# Design review: a minibinder against a pyocin immunity protein

A tryptophan on a strand, with lysines nearby and a proline-rich loop alongside, marked the binding site on this pyocin immunity protein from Gammaproteobacteria.

Target: MSAQTINGWIRNLGKRYEDLITERLIPNQPLQELYDGRDRLHLEPAWGLSLSFWAETKRLEALFITLIKSTPSTLEYRGELPKPLASTMTKSDIRSHFGVPVESGAPVKMPQPGGMTGGWDAYPLDPSTYPNTKLVCKYTSTFQVKALVFTLIDKNHD

Starting binder, 64 residues in three helices: DIMELYEEVWKLFKEAGANNKAKDLILKVEDMWSSDEKDAIKEARKILRKLIEEYKEKIKKQKQ

Here is the predicted structure of the unmutated complex.
């Protein structure tokens, strides 16, 4: 998957599934549920990529990029990434590129499979290019970037 | 508390002998829970409650 295609999805956060299909901005694939719940639907256009939609409106809200798998069935993305992002990065690399995060989560001990998370950092993107959009970088316990999440800041579900 | 729900699901999975697909699902829910998104946390709680209900019923049937 090209960096140009990924940038296109990030710029189109907030659009509805049917509009994205009509405009040929996403692959013509059906939306799927993670479990028999109805809050979110997803589409996986390639290995390690997931487009997340709010089920009620079918509005695209987030792009998940998995760089280090966290479950047996999760696949890792090894295609192009928007600059300055790379497939192997540390928390220190992220903070060097983007500065002080506007919000962070602390590491958390998870009970099974006994893993420790490395927390996360959140960065609003340039609103002239990516309106109402932030990047959340999620870390392993050794502070490697395991996931990149491009998501709407204000989702307006209520 | 979402941590309590998560621990209860794993307890029930052990007792019921949950398959690898169910175990993979709970790990994905864990990943949702560790997100900064409040709506992802709400969805994770919903999934965990459904799993608890499902596996309590499964264990009940196994004891009959």
């Amino acid at each position: 998957m090209s960096a140009q295609t990924i940038n296109g999805w990030i710029r189109n956060l907030g659009k509805r599934y049917e509009d994205l299909i009509t405009e040929r901005l996403i692959p013509n694939q059906p939306l799927q549920e993670l479990y028999d719940g109805r809050d979110r639907l997803h589409l996986e256009p390639a290995w390690g990529l997931s487009l997340s939609f709010w089920a009620e409106t079918k509005r695209l809200e987030a792009l998940f990029i998995t760089l280090i798998k966290s479950t047996p069935s999760t696949l890792e993305y090894r295609g192009e990434l928007p600059k300055p992002l790379a497939s192997t990065m540390t928390k220190s690399d992220i903070r060097s590129h983007f500065g002080v995060p506007v919000e962070s989560g602390a590491p958390v001990k998870m009970p099974q499979p006994g893993g420790m998370t490395g927390g996360w950092d959140a960065y609003p993107l340039d609103p002239s290019t990516y309106p109402n959009t932030k990047l959340v970088c999620k870390y392993t316990s050794t502070f490697q970037v395991k996931a990149l999440v491009f998501t709407l800041i204000d989702k307006n579900h209520d | 508390d979402i941590m309590e729900l998560y621990e209860e699901v794993w307890k029930l999975f052990k007792e019921a002998g949950a398959n690898n697909k169910a175990k993979d699902l709970i790990l994905k829910v864990e990943d949702m829970w560790s997100s900064d998104e409040k709506d992802a946390i709400k969805e994770a709680r919903k999934i965990l409650r459904k799993l608890i209900e499902e596996y309590k019923e499964k264990i009940k049937k196994q004891k009959q």

All structures and binding effects described here were computed, not measured. Mutated residues always belong to the binder, and the partners they touched to the target.

## 1. Positions 10, 30, 39 and 40

The first design had serine in place of Trp10, valine in place of Glu30, histidine in place of Asp39 and glutamine in place of Ala40. The first three had touched Gln112, Met110 and His157, respectively. Were the binder to adopt these mutations, predicted binding would be about the same.

Ser10 hydrogen-bonded to the Gln112 backbone and His39 reached Arg40 and Trp54, but binder Asp31 lost its salt bridge to Lys138, perhaps offsetting the gains.

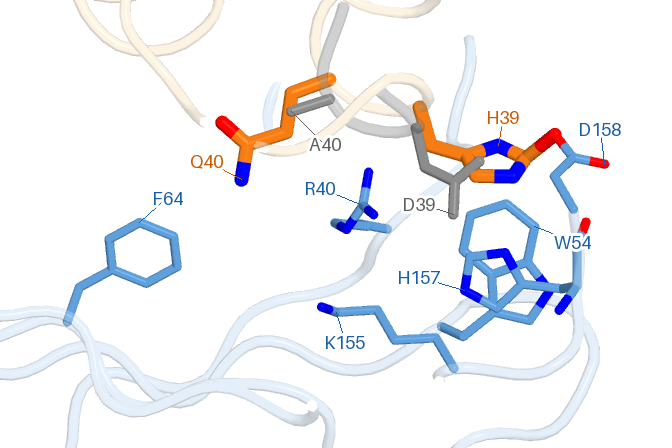
Histidine in place of Asp39 and glutamine in place of Ala40 (old gray, new orange), near target Arg40, Trp54 and His157 (blue). Here and below, any dashes link polar atoms that lie close in one sampled model; only those that persist from model to model count as bonds in the text.

## 2. Positions 24, 35, 36 and 54

Tyrosine went in place of Asp24, histidine of Ser35, valine of Asp36 and isoleucine of Glu54. Asp24 had hydrogen-bonded to Thr71 and Ser73, and Glu54 to Tyr35, while Asp36 lay against Trp120. The predicted outcome was a decline.

No reliable pose emerged, though removing those hydrogen-bonding carboxylates was a plausible cause.

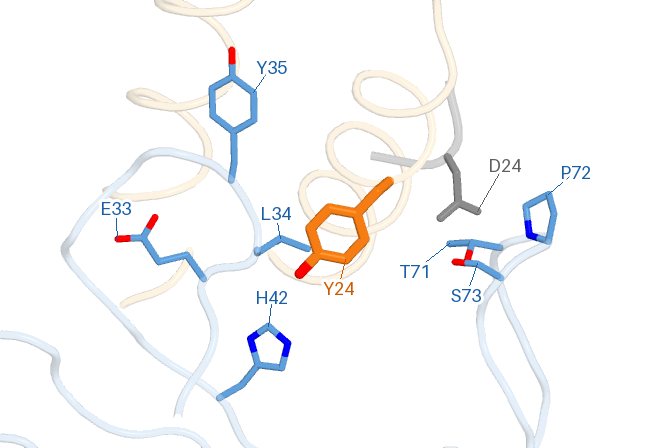
Tyrosine in place of Asp24, overlaid on the earlier pose near target Thr71 and Ser73.

## 3. Positions 3, 27, 36 and 43

This design carried tryptophan in place of Met3, methionine of Leu27, histidine of Asp36 and alanine of Glu43. Their contacts had included Pro111, Pro113, Trp120 and Arg40, respectively. Against the target, it was predicted to perform far worse than the best design so far.

Its placement was uncertain, leaving the loss unexplained.

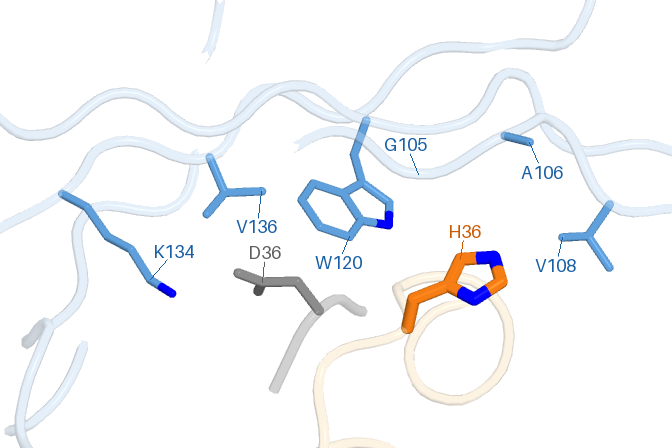
Histidine in place of Asp36, near target Trp120, Lys134 and Val136.

## 4. Positions 24, 36, 46 and 50

Alanine stood in place of Asp24, leucine of Asp36, valine of Lys46 and glutamate of Lys50. Lys46 had paired with target Asp39, and Lys50 with the backbone of target Asp36. Taking these on would bring a large predicted loss of binding.

The pose was unresolved, but losing positive charge beside an acidic target loop may have hurt.

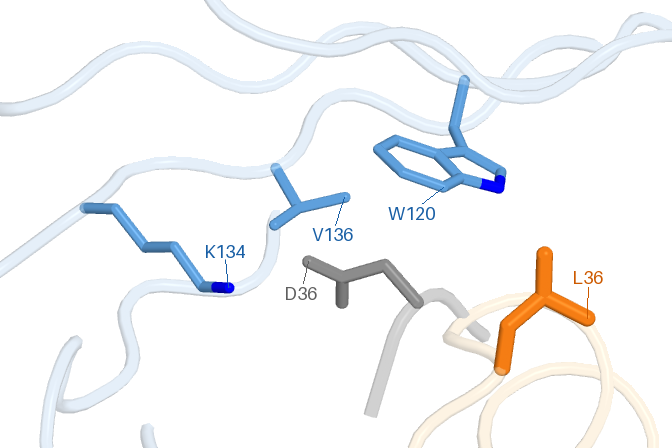
Leucine in place of Asp36, near target Trp120 and Val136.

## 5. Positions 24, 36, 47 and 54

The mutations were asparagine in place of Asp24, lysine of Asp36, tyrosine of Ile47 and glutamine of Glu54. The last two had touched Tyr35. The computed outcome was a steep decline.

The contacts could not be trusted, although Lys36 might have been repelled by target Lys134.

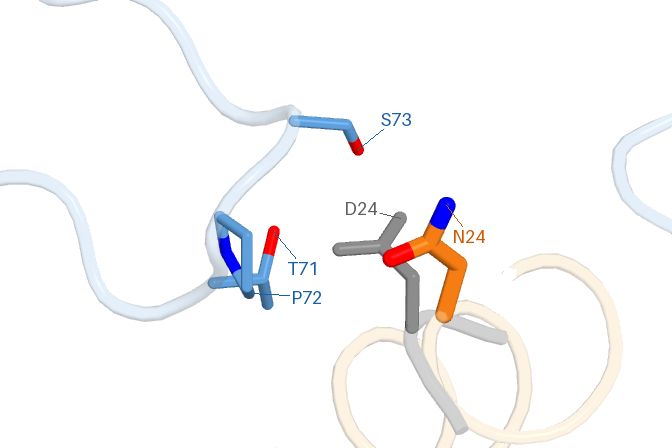
Asparagine in place of Asp24, overlaid on the earlier pose near target Thr71, Pro72 and Ser73.

## 6. Positions 28, 31, 37 and 54

Histidine came in place of Lys28, glutamate of Asp31, aspartate of Glu37 and tryptophan of Glu54. Lys28 and Glu54 had hydrogen-bonded to Ser73 and Tyr35, while Asp31 and Glu37 formed salt bridges. This design was predicted to perform on par with the best so far.

Both hydrogen bonds vanished, but Glu31 still paired with Lys146, and Asp37 with Arg40 and Lys155. Keeping those charges probably helped preserve the interface.

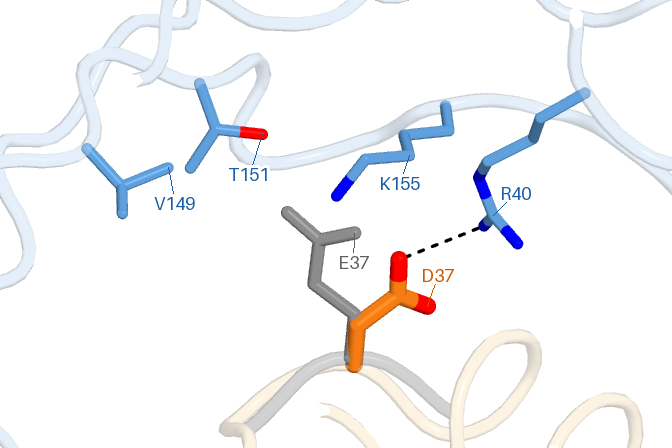
Aspartate in place of Glu37, near target Arg40 and Lys155.

## 7. Positions 6, 24, 37 and 43

Arginine went in place of Tyr6, glutamate of Asp24, histidine of Glu37 and tyrosine of Glu43. Tyr6 had rested on Pro111, and both original glutamates had paired with Arg40. Were the binder so changed, predicted binding would weaken.

No dependable pose resulted. Removing both acidic partners of Arg40 was one possible cause.

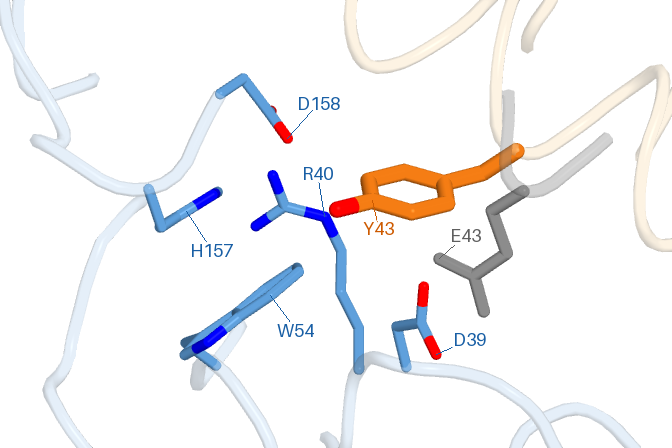
Tyrosine in place of Glu43, near target Asp39, Arg40 and Trp54.

## 8. Positions 24, 28, 30 and 37

The binder received leucine in place of Asp24, glutamine of Lys28, aspartate of Glu30 and serine of Glu37. Asp24 and Lys28 had both hydrogen-bonded to Ser73. The modelled outcome was a decline.

The geometry was uncertain, but a leucine side chain could not have supplied the aspartate's hydrogen bonds.

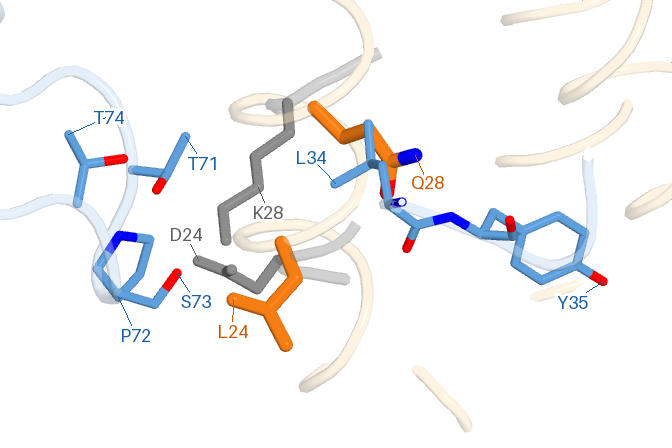
Leucine in place of Asp24 and glutamine in place of Lys28, overlaid on the earlier pose near target Thr71 and Ser73.

## 9. Positions 10, 28, 37 and 50

This design had isoleucine in place of Trp10, phenylalanine of Lys28, aspartate of Glu37 and serine of Lys50. Their partners had included Gln112, Ser73, Lys155 and Tyr35, respectively. In prediction, it roughly matched the best design so far.

Ile10 met Pro113, Phe28 met Leu34, and Asp37 kept both salt bridges. Ser50 made no lasting contact, suggesting that Lys50 was dispensable.

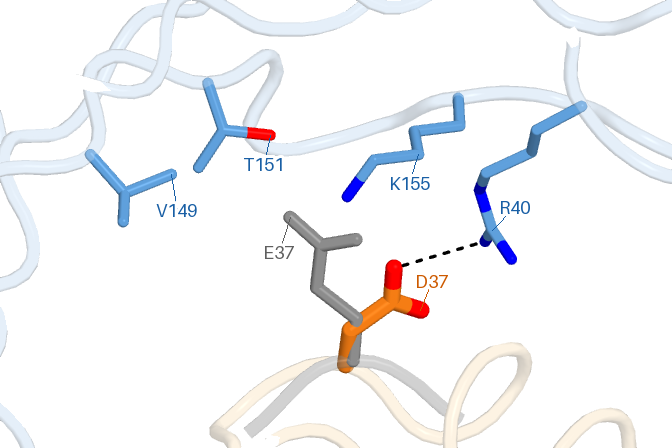
Aspartate in place of Glu37, near target Arg40, Thr151 and Lys155.

## 10. Positions 24, 31, 35 and 46

Leucines stood in place of Asp24 and Asp31, lysine in place of Ser35 and arginine in place of Lys46. Asp31 had paired with Lys138 and Lys146. Adopting this set would sharply reduce predicted binding.

The binder could not be placed reliably. Removing an acid and adding a base near those target lysines was probably unfavorable.

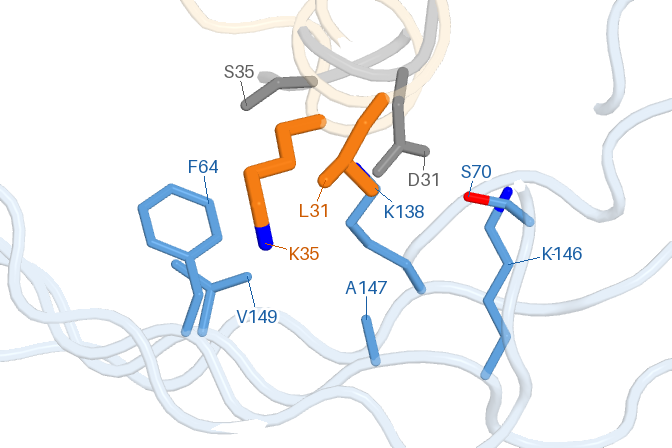
Leucine in place of Asp31 and lysine in place of Ser35, overlaid on the earlier pose near target Lys138 and Lys146.

## 11. Positions 6, 24, 31 and 36

Isoleucines went in place of Tyr6 and Asp31, proline in place of Asp24 and threonine in place of Asp36. Those residues had touched Pro111, Lys138, Ser73 and Trp120, respectively. The predicted outcome was a large decline.

No pose was convincing. Besides removing polar contacts, proline may have distorted the second helix.

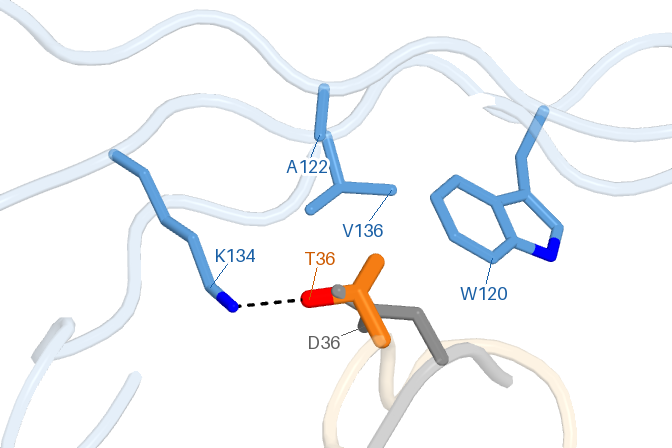
Threonine in place of Asp36, near target Trp120 and Val136.

## 12. Positions 34, 36, 47 and 53

The starting binder received aspartate in place of Ser34, proline of Asp36, methionine of Ile47 and lysine of Glu53. Ser34 had only grazed the target, Asp36 had lain on Trp120 near the like-charged Glu103, and Ile47 had touched Tyr35. This design was predicted to perform far better than the best so far, and all four mutations were carried forward.

Asp34 met Thr117 and hydrogen-bonded through its backbone to Lys138. Pro36 settled against Trp120 and Val136, plausibly stiffening the binder's loop while removing a repulsion. Met47 stayed on Tyr35, and Lys53 made no steady contact. The loop pair seemed the likeliest cause, though neither mutation was tested alone.

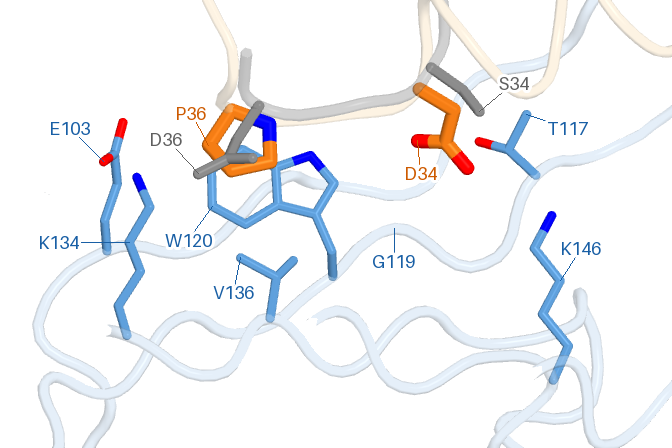
Aspartate in place of Ser34 and proline in place of Asp36, near target Thr117, Trp120 and Val136.

## 13. Positions 10, 30, 40 and 42

Leucine came in place of Trp10, methionine of Glu30, phenylalanine of Ala40 and arginine of Lys42. Trp10 had touched Gln112 and Pro113, and Glu30 had touched Met110; the others had no steady partner. Were the binder to take these on, predicted binding would improve. All four were kept.

Leu10 lay on Pro113, Met30 on Met110, and Phe40 on Arg40 and Phe64, while Arg42 formed a salt bridge with Asp158. Better nonpolar matching and the new charge pair may both have contributed.

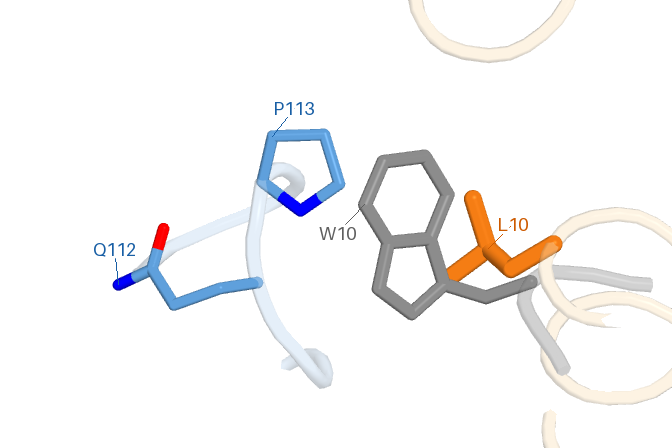
Leucine in place of Trp10, near target Gln112 and Pro113.

## 14. Positions 24, 33, 37 and 46

The mutations were glutamine in place of Asp24, methionine of Trp33, aspartate of Glu37 and arginine of Lys46. Asp24 had still held Thr71 and Ser73, and Trp33 had covered Val108 and Met110. The computed outcome was a steep decline from design 13.

Gln24 lost the hydrogen bonds, Met33 no longer reached Val108, and Arg46 approached the like-charged Arg38. Asp37 kept its salt bridges and had been tolerated before, making it the least likely cause.

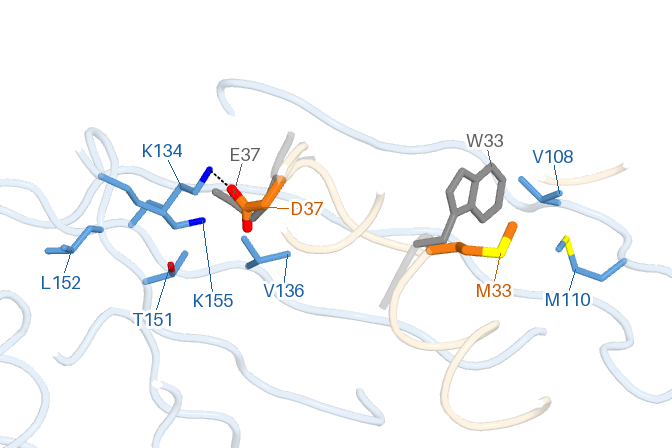
Aspartate in place of Glu37 and methionine in place of Trp33, near target Val108, Met110, Lys134 and Lys155.

## 15. Positions 30, 34, 42 and 47

Four starting residues returned: glutamate in place of Met30, serine of Asp34, lysine of Arg42 and isoleucine of Met47. The outgoing residues had touched Met110, Thr117, Asp158 and Tyr35, respectively. This design was predicted to perform far worse than the best so far.

Glu30 and Ile47 kept their partners, but Ser34 lost the hydrogen bonds to Thr117 and Lys138, and Lys42 the salt bridge. The retained mutations, including Pro36 and Phe40, apparently could not sustain the gains alone.

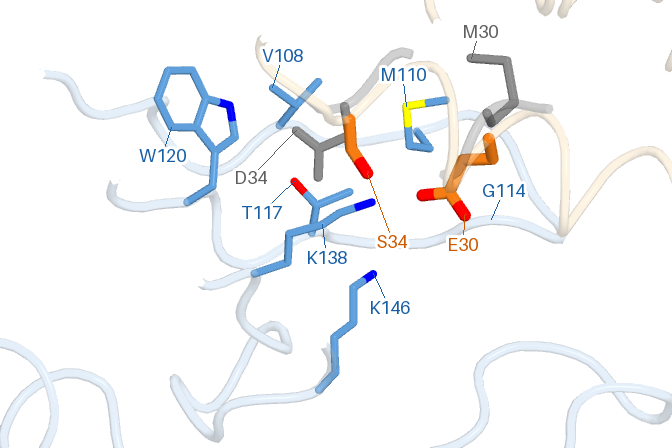
Serine in place of Asp34 and glutamate in place of Met30, near target Met110, Thr117 and Lys138.

## 16. Positions 25, 28, 36 and 47

Methionine went in place of Leu25, histidine of Lys28, glycine of Pro36 and phenylalanine of Met47. Lys28 had bonded to Ser73, Pro36 had covered Trp120 and Val136, and Met47 had touched Tyr35. Taking these on would weaken predicted binding.

Met25 and Phe47 both touched Tyr35, and His28 shifted to Leu34, but Gly36 only brushed Trp120. Since His28 had been tolerated in design 6, lost packing and a looser loop at position 36 seemed the likelier explanation.

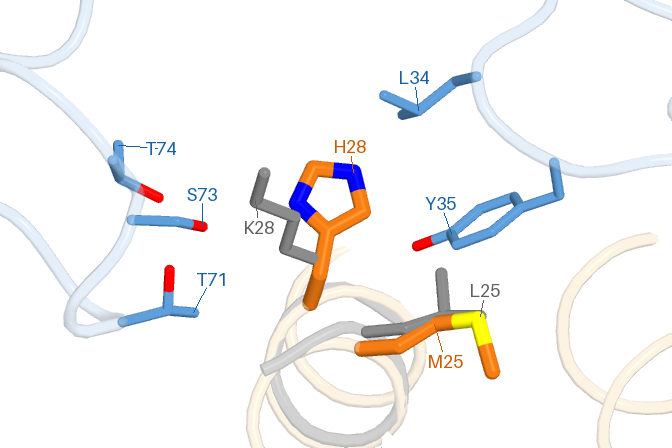
Histidine in place of Lys28 and methionine in place of Leu25, near target Leu34, Tyr35 and Ser73.

## What the predictions favored

Design 13 was the best overall, with a confidently modelled interface and far better predicted binding than the start.

Final binder: DIMELYEEVLKLFKEAGANNKAKDLILKVMDMWDSPEKDFIREARKMLRKLIKEYKEKIKKQKQ

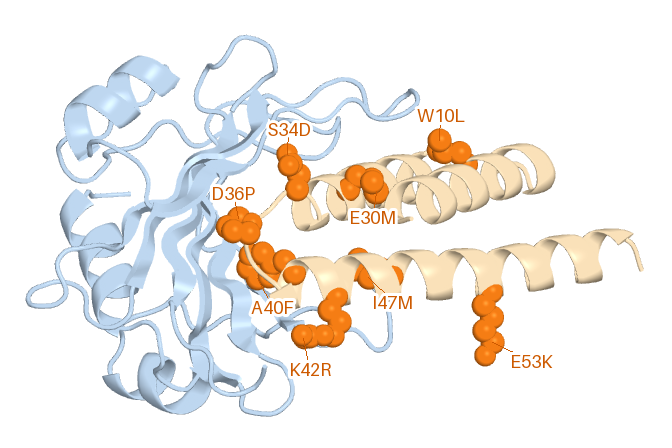
The final complex, with the target pale blue, the binder pale orange and side chains differing from the start as orange spheres.

Around the target's Trp120 and its neighboring lysines, the predictions favored proline at binder position 36 and acids at 31, 34 and 37, with either acid tolerated at 31 and 37. Along the target loop from Val108 to Gly114, they favored nonpolar or aromatic side chains: Tyr6, Leu10, Leu27, Met30 and Trp33. On the binder's third helix, Phe40 and Met47 supplied packing, while Arg42 and Lys46 met target acids.

Binder Asp24 appeared to anchor target Thr71 and Ser73. Every design replacing it was predicted to bind worse, although each carried other mutations too. Positions 10, 28, 50 and 54 seemed more forgiving. The predictions argued against replacing Asp24, removing acids that faced the target's lysines, or trimming the side chains at binder positions 33, 34 and 36.